User: The target is a putative bacterial acyl-CoA thioester hydrolase: MNTLLIQKREEISETRVAKMVFPSTTNHYDTLFGGEALKWMDEVAYIAATRFARKQVVTISTEQVDFKRPIPSGILVELVARVVKVGRTSLKVEVDIFLEELYSDKREKAITGAFNFVAIDENKKPTPIFDDEA

The starting binder is a nanobody: ELQLVESGGGLVQAGGSLTVSCAASGFTFSIYAMGWSRQAPGKERELVAYISPGGYTLYEDTVKGRFTISRDNAKNTLYLQMNSLKPEDTAMYYCARLVYDDGLEYYWGQGTQVTVSG

The two are predicted to dock like this:
């Protein structure tokens, strides 16, 4: 496997998405609803995995995400997804959620999760991330 | 013990609709991708719908636009809404949990029969 190719794929696949936490996405305690956060992380991870592989990928599982602190409404979040492990047919993507105040430079990492993907062919069977030379 | 119990199958006329569901227990449902597979008489089992832990879906081409997979992680339940059913959709439908162990593996339930007449 070409190390330079892997590094380039990691760089171009890194995906950043900024979102505003609105009352419609929070629970009755004005904090981000946990299921919505998982949805956002899966979406951003899927994008990063797709950009890396340029093949159809499916999420197989997540590592349990620990929401150690509530995320209040009225705050900006940034999700950053990076490919951190590359297997023959699989990828692991790490997603960080950063909290950012709207009117301050303050920013902190609040949540980290990992998503396991498998690349699949048109028959829904695992396929190598990198094609062998013909 | 991992258990996947399908229900909601039955006889329906062509063009009709049916919802099947799968009750999951014995594992942390919310962290696994799930799917629906089907096996028609004389054919191999095929995955027709997939849903990720976060709710992204994929469909086999012949069911796109007609079938909708969904999940309720709070209730550990997987659903398949089947619309515009055709006789070709007649099959045993299985709830599946996707597993990665040096490959792509599946755990299956007992299945629920869907029969489309006409």
């Amino acid at each position: 496997m070409n190390t330079l190719l892997i590094q380039k794929r990691e760089e171009i696949s890194e995906t950043r998405v900024a979102k505003m936490v609105f009352p419609s996405t929070t629970n009755h305690y004005d904090t981000l609803f946990g299921g919505e956060a998982l949805k956002w992380m899966d979406e951003v991870a899927y994008i990063a995995a797709t950009r890396f592989a340029r093949k159809q990928v499916v999420t197989i599982s997540t590592e349990q995400v620990d929401f150690k602190r509530p995320i209040p409404s009225g705050i900006l979040v940034e999700l950053v997804a990076r490919v951190v492990k590359v297997g023959r047919t699989s990828l692991k993507v790490e997603v960080d959620i950063f909290l950012e105040e709207l009117y301050s430079d303050k920013r902190e990492k609040a949540i980290t999760g990992a998503f396991n993907f498998v690349a699949i062919d048109e028959n829904k069977k695992p396929t190598p991330i990198f094609d062998d030379e013909a | 013990e991992l258990q996947l119990v399908e229900s909601g199958g039955g006889l329906v006329q062509a063009g009709g609709s049916l919802t099947v569901s799968c009750a999951a227990s014995g594992f942390t449902f919310s962290i696994y991708a799930m799917g629906w597979s089907r096996q028609a008489p004389g054919k191999e089992r095929e995955l027709v719908a997939y849903i990720s832990p976060g709710g992204y879906t994929l469909y086999e081409d012949t069911v796109k636009g007609r079938f909708t997979i969904s999940r309720d992680n709070a209730k550990n339940t997987l659903y398949l809404q089947m619309n515009s059913l055709k006789p070709e959709d007649t099959a045993m439908y299985y709830c599946a949990r996707l597993v990665y162990d040096d490959g792509l593996e599946y755990y299956w339930g007992q299945g629920t029969q869907v029969t489309v007449s006409g």

Where does it sit?

Model: Its three binding loops, the CDRs, cover target strands around Ile60 and Val118 and a helix bearing Asp42 and Tyr46. The structures and binding effects described here are computed, not measured. Numbering is sequential along each chain, with no antibody scheme, and residues are the binder's unless assigned to the target.

User: Is binding lower or higher after Tyr59Phe?

Model: Neither; predicted binding is essentially the same. This CDR2 residue makes no lasting target contact with or without its hydroxyl. The starting design remains the current lead.

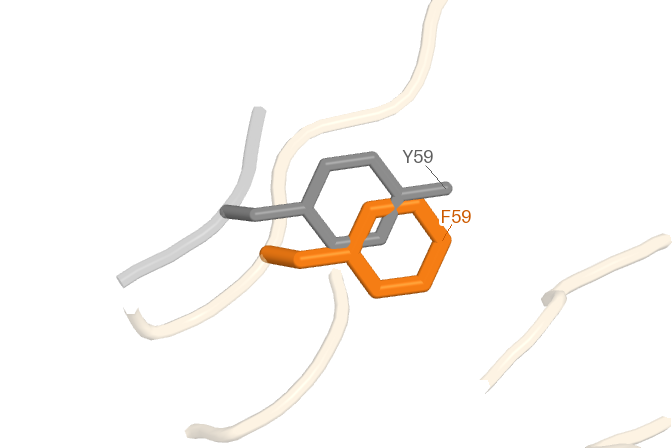
Tyr59Phe is shown with the old side chain gray and the new orange; target residues, blue in close-ups, are too distant to appear here. The close-ups each come from a single predicted structure, whose polar contacts are dashed; only those that persist from model to model count as bonds in the text.

User: True or false: the Tyr56Arg variant binds less tightly than the current lead.

Model: False; it is predicted to bind far more tightly. Both side chains at this CDR2 position rest against target Tyr46, so the contacts alone don't explain the gain. Arginine's positively charged guanidinium group may suit the nearby acidic target residues Asp42 and Glu43. This variant becomes the current lead.

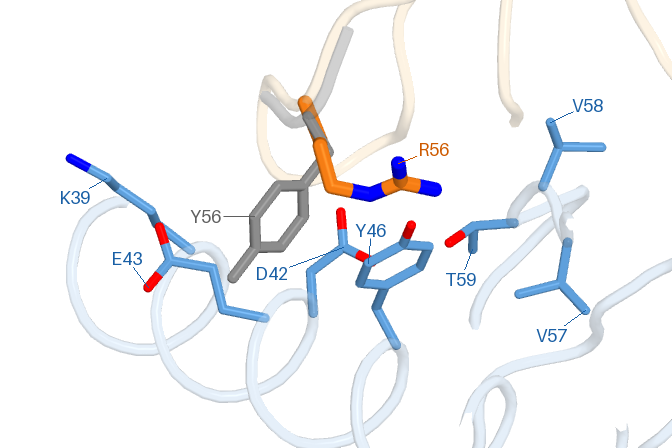
Tyr56Arg is shown with target Asp42, Glu43, Tyr46 and Thr59.

User: Would a variant with Leu98Ile and Leu104Tyr be a stronger or weaker candidate?

Model: Far weaker, the predictions suggest. Both CDR3 leucines lie against target Ile60, and Leu104 also meets target Val118 and Pro126. Ile98 only grazes target Ile60, and Tyr104 has no stable contact. The lost hydrophobic packing probably outweighs Arg56's new salt bridge to target Asp42 and hydrogen bond to target Thr59, though neither edit can be blamed individually.

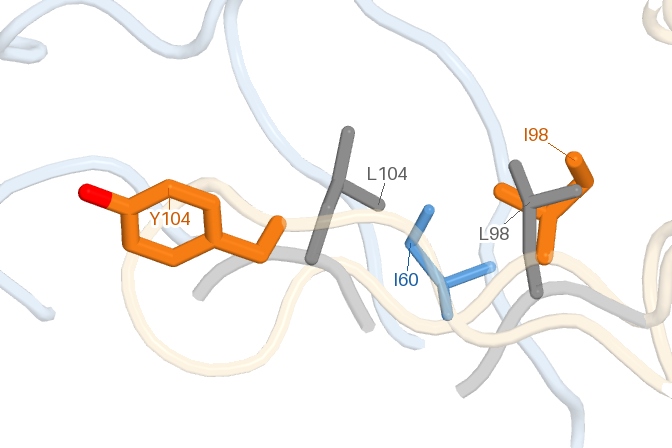
Leu98Ile and Leu104Tyr are shown with target Ile60, the old binder overlaid on the new pose.

User: Is the Pro53Ser variant a poorer binder than the current lead?

Model: Yes, it is predicted to be much poorer. Pro53 in CDR2 nestles against target Thr59, Ser61 and Thr62. With serine, the nanobody cannot be placed reliably, so its new contacts are unknown. Proline's ring may supply both nonpolar packing and a firm loop shape.

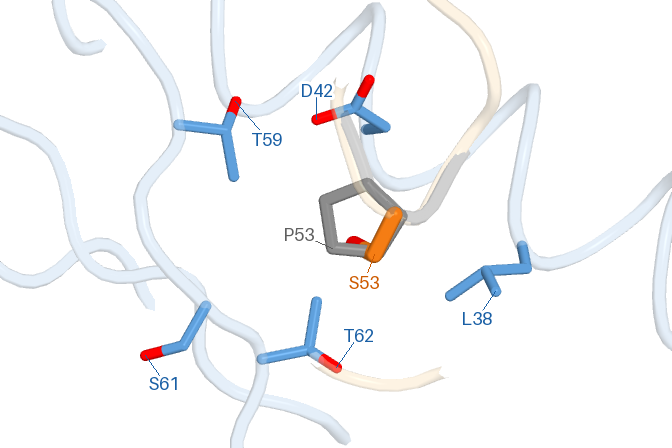
Pro53Ser is shown with target Leu38, Thr59, Ser61 and Thr62.

User: Is Pro53Ser together with Leu58Asn harmful or helpful to the complex?

Model: Very harmful, as modelled. Besides removing the proline, it replaces a CDR2 leucine that leans on target Lys124, and no dependable arrangement emerges. Pro53Ser alone already causes a large drop, so the effect of Leu58Asn is unclear.

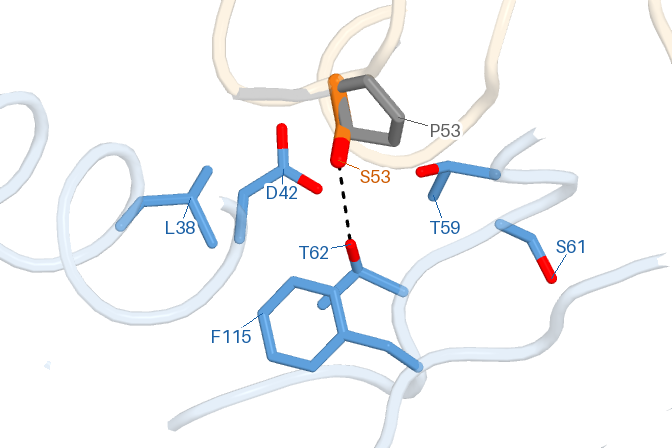
Pro53Ser in this paired variant is shown with target Leu38, Thr59, Thr62 and Phe115.

User: How would you describe the impact of Tyr50Phe on binding?

Model: Most likely very negative, by the prediction. Tyr50 in CDR2 covers target Val58 and Thr59 and hydrogen-bonds to the latter's backbone. Phenylalanine lacks only the hydroxyl, yet the binder's placement becomes uncertain, suggesting that this bond is an anchor.

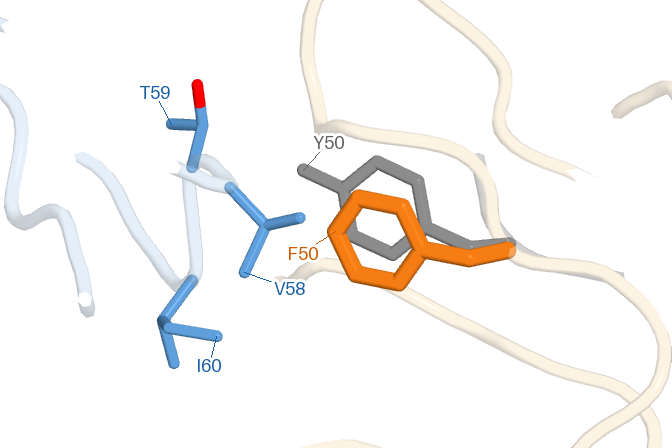
Tyr50Phe is shown with target Val58, Thr59 and Ile60.

User: Is binding lower or higher after Tyr32Leu plus Pro53Val?

Model: Predicted binding is lower. Tyr32 in CDR1 presses on target Ser61, whereas leucine only brushes target Ile60 and Ser61. Val53 keeps proline's contacts with target Ser61 and Thr62 but loses Thr59. A looser fit at either position could be responsible.

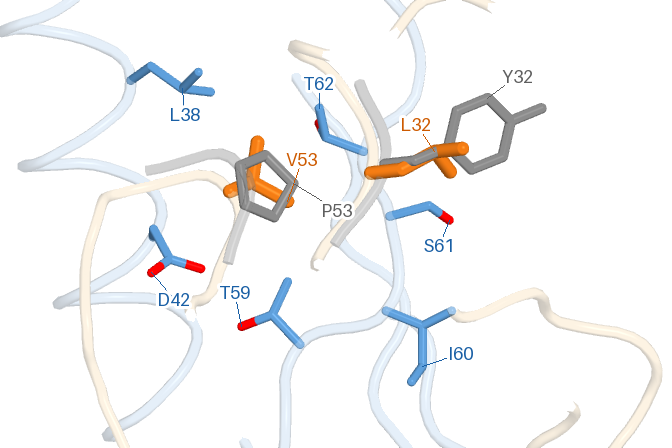
Tyr32Leu and Pro53Val are shown with target Thr59, Ile60, Ser61 and Thr62.

User: True or false: the variant with Tyr32Phe and Gly54Arg binds less tightly than the current lead.

Model: True; it is expected to bind far less tightly. In the current lead, Tyr32 meets target Ser61, and the backbone of Gly54 in CDR2 hydrogen-bonds to target Asp42. The variant has no trustworthy placement. Arginine may crowd the helix, but the two edits' effects cannot be separated here.

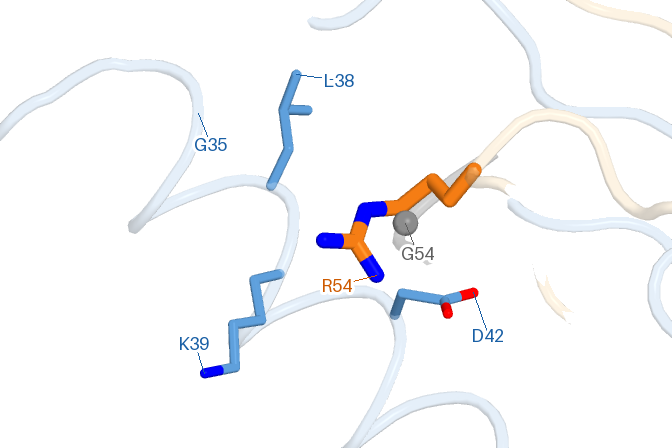
Gly54Arg is shown with target Gly35, Leu38, Lys39 and Asp42.

User: Would the Arg56Gln variant be a stronger or weaker candidate?

Model: Weaker, it seems from the prediction. Glutamine still touches target Tyr46 and adds a hydrogen bond to the backbone of target Asp42, so the contacts don't account for the decline. Losing the charged guanidinium near an acidic patch might.

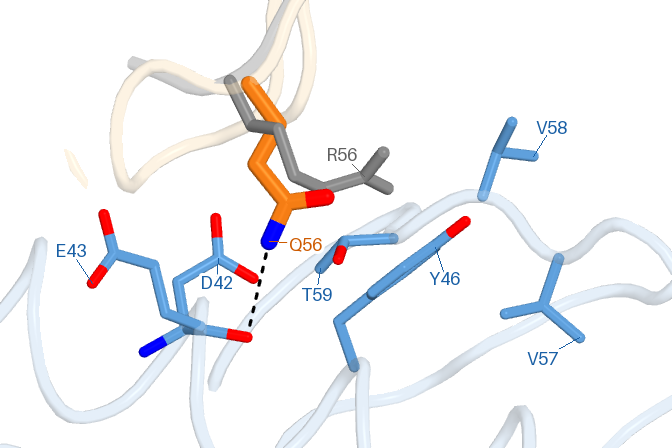
Arg56Gln is shown with target Asp42, Glu43 and Tyr46.

User: Is the Gly54Lys variant a poorer binder than the current lead?

Model: Yes, far poorer in the model. Glycine's backbone bonds to target Asp42, while lysine leaves the complex without a reliable structure. That close approach to the helix probably leaves little room for a side chain, which also fits the variant containing Gly54Arg.

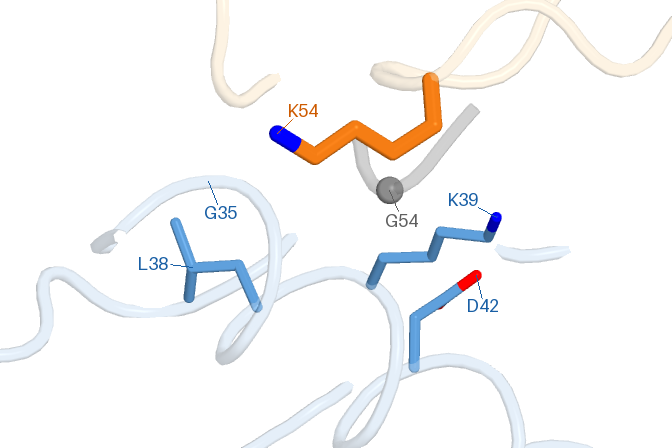
Gly54Lys is shown with target Gly35, Leu38, Lys39 and Asp42.

User: Is Tyr50Phe with Leu58Asn harmful or helpful?

Model: It is predicted to be very harmful. The edits remove the hydroxyl that bonds to target Thr59 and the leucine that touches target Lys124, and the binding geometry is unresolved. Tyr50Phe alone is very costly, so this says little about Leu58Asn except that it brings no rescue.

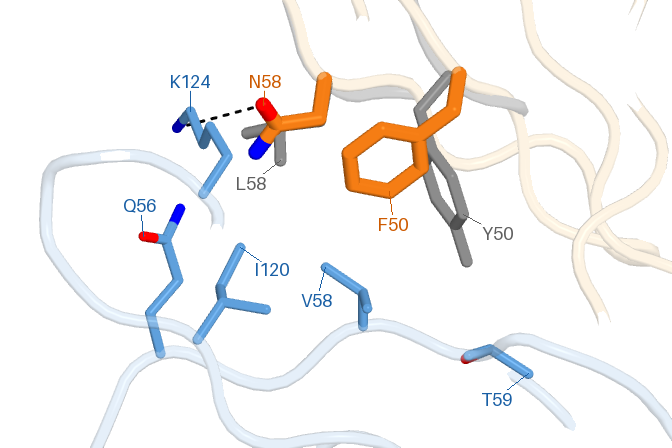
Tyr50Phe and Leu58Asn are shown with target Gln56, Val58, Thr59 and Lys124.

User: How would you describe the impact of Ile31Asn?

Model: Positive, most likely, for predicted binding. Both residues at this CDR1 position touch target Thr62 and share a backbone-to-backbone hydrogen bond with it, while Pro53 loses its contact with target Ser61. The contacts offer no clear explanation, though an amide may suit the target threonine's hydroxyl. The current lead now carries Asn31 and Arg56.

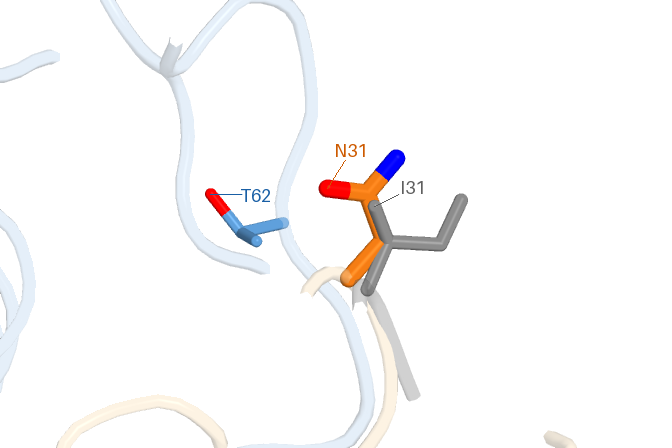
Ile31Asn is shown with target Thr62.

User: Is binding lower or higher after Arg56Tyr?

Model: Lower, as computed. Arginine lies against target Tyr46, but the restored tyrosine holds no persistent target contact here. This agrees with the earlier comparison of the two, and Arg56 stays.

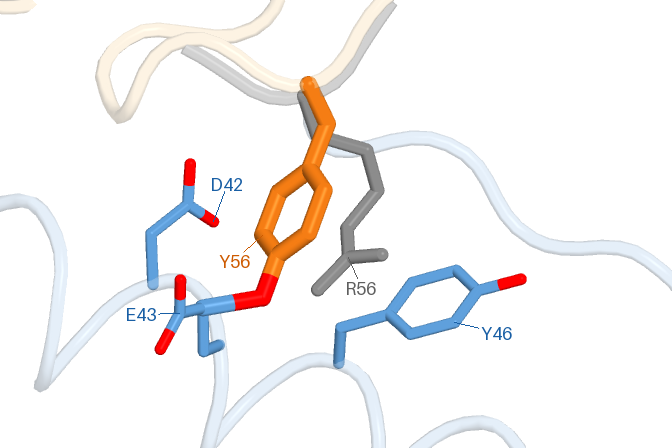
Arg56Tyr is shown with target Asp42, Glu43 and Tyr46.

User: True or false: the Asn31Thr variant binds less tightly than the current lead.

Model: True, it is predicted to bind less tightly. Threonine keeps the backbone bond with target Thr62 but loses the packing against it. Like isoleucine, it branches close to the backbone, which may fit this position less well than asparagine does.

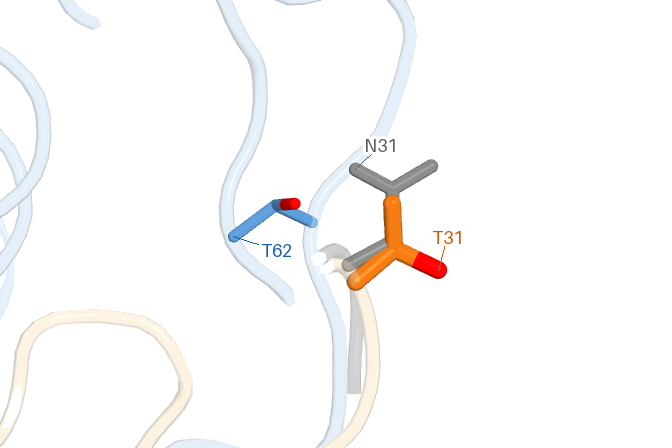
Asn31Thr is shown with target Thr62.

User: Would a variant with Ala33Gly and Tyr100Leu be a stronger or weaker candidate?

Model: Stronger, the model suggests. In CDR1, Gly33 keeps alanine's backbone bond with target Ile60 but gives up its packing there. In CDR3, Tyr100 contacts target Ile60, Ser90 and Val118 and hydrogen-bonds to target Thr89, whereas Leu100 meets target Ile60 and Asn116. Leu58 also gains target Gln56, while Leu104 loses target Ile60. Smaller side chains may let the loops settle better, but neither edit can take the credit alone. Both join the current lead.

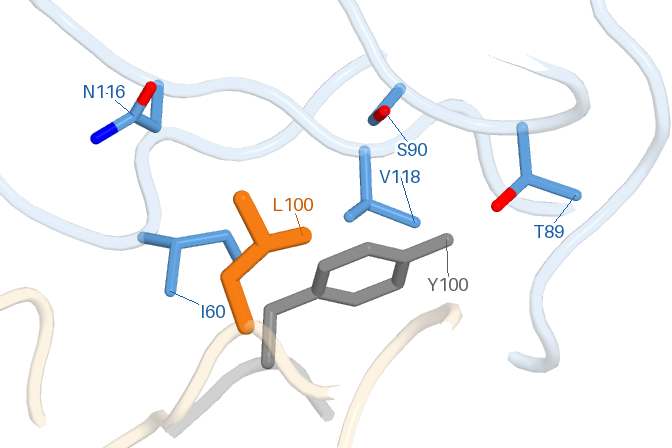
Tyr100Leu is shown with target Ile60, Thr89, Ser90, Asn116 and Val118.

User: Is the Arg56Lys variant a poorer binder than the current lead?

Model: Yes, much poorer by prediction. Arg56 now hydrogen-bonds to target Thr59 as well as touching target Tyr46, and lysine keeps only the latter contact. Positive charge alone seems insufficient; arginine's reach and its flat, hydrogen-bonding tip probably matter.

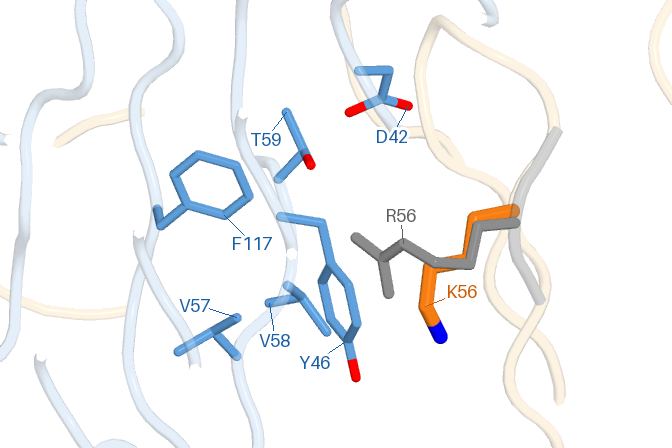
Arg56Lys is shown with target Asp42, Tyr46 and Thr59.

User: Is Ser52Phe with Gly54Ser harmful or helpful?

Model: Severely harmful, as modelled. Ser52 and Gly54 both hydrogen-bond to target Asp42, and the variant yields no convincing placement. Phenylalanine swaps a hydroxyl for bulk, and serine adds a side chain close to the helix, so either could disrupt this part of CDR2.

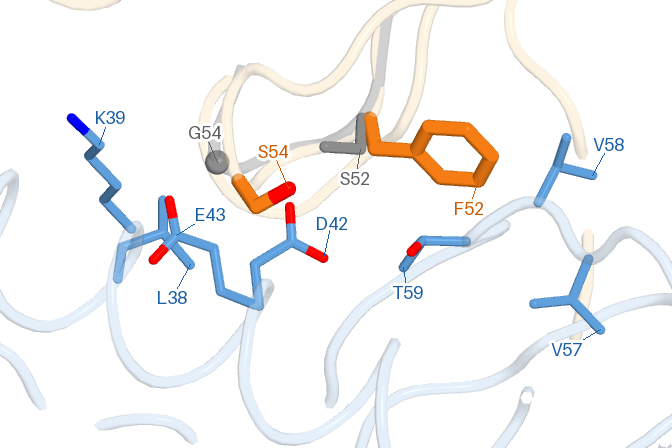
Ser52Phe and Gly54Ser are overlaid on the earlier design's pose, with target Leu38, Lys39, Asp42 and Thr59.

User: How would you describe the impact of Ser30Ile plus Gly33Leu?

Model: Most likely a large loss in predicted binding. In CDR1, Ile30 rests on target Leu38, which serine only skims. Leu33 keeps the backbone bond and adds packing against target Val58 and Ile60, and Leu100 gains target Val118. However, Tyr50 and Gly54 lose their hydrogen bonds to target Thr59 and Asp42, and Pro53 leaves target Leu38. Bulk from either edit may lever CDR2 out of place.

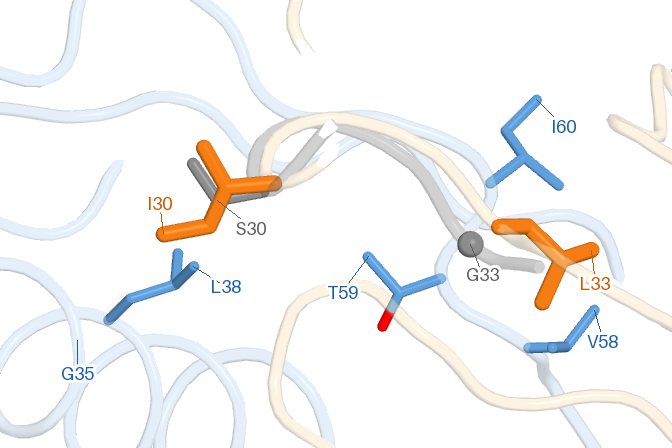
Ser30Ile and Gly33Leu are shown with target Leu38, Val58, Thr59 and Ile60.

User: Which design ranks best overall?

Model: The variant carrying Ile31Asn, Ala33Gly, Tyr56Arg and Tyr100Leu. It is predicted to bind far better than the start, with a confidently modelled interface. Its sequence is: ELQLVESGGGLVQAGGSLTVSCAASGFTFSNYGMGWSRQAPGKERELVAYISPGGRTLYEDTVKGRFTISRDNAKNTLYLQMNSLKPEDTAMYYCARLVLDDGLEYYWGQGTQVTVSG

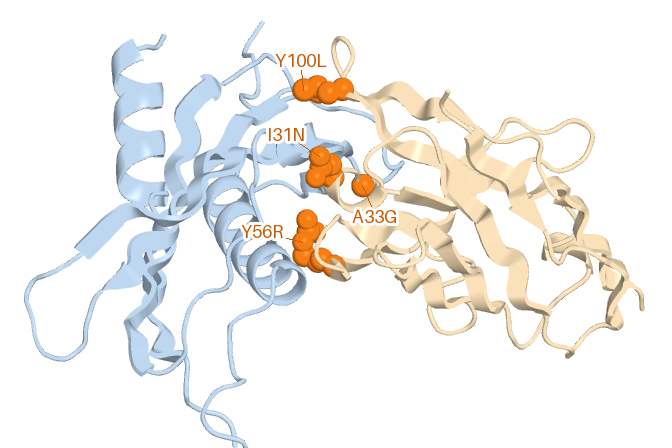
The whole final complex is shown with the target pale blue, the binder pale orange and side chains that differ from the start as orange spheres.

User: What does this target want from a binder?

Model: The predictions favor a closely fitted CDR2: tyrosine at 50 for its hydroxyl bond to the target Thr59 backbone, proline at 53 for compact packing, and Ser52 and Gly54 bonding to target Asp42. At 56 they prefer arginine, reaching target Tyr46 and Thr59, over tyrosine, glutamine or lysine.

In CDR1, they favor backbone pairing with target Thr62 and Ile60, through asparagine at 31 and a small residue at 33, with Tyr32 against target Ser61. In CDR3, leucines at 98, 100 and 104 cover target Ile60 and Pro126. Support for the choices at 32, 33, 52 and the CDR3 positions comes only from paired edits.

They disfavor removing the Tyr50 hydroxyl, replacing Pro53, adding a side chain at 54, loosening CDR3's hydrophobic contacts, or gaining packing at the expense of CDR2's hydrogen bonds.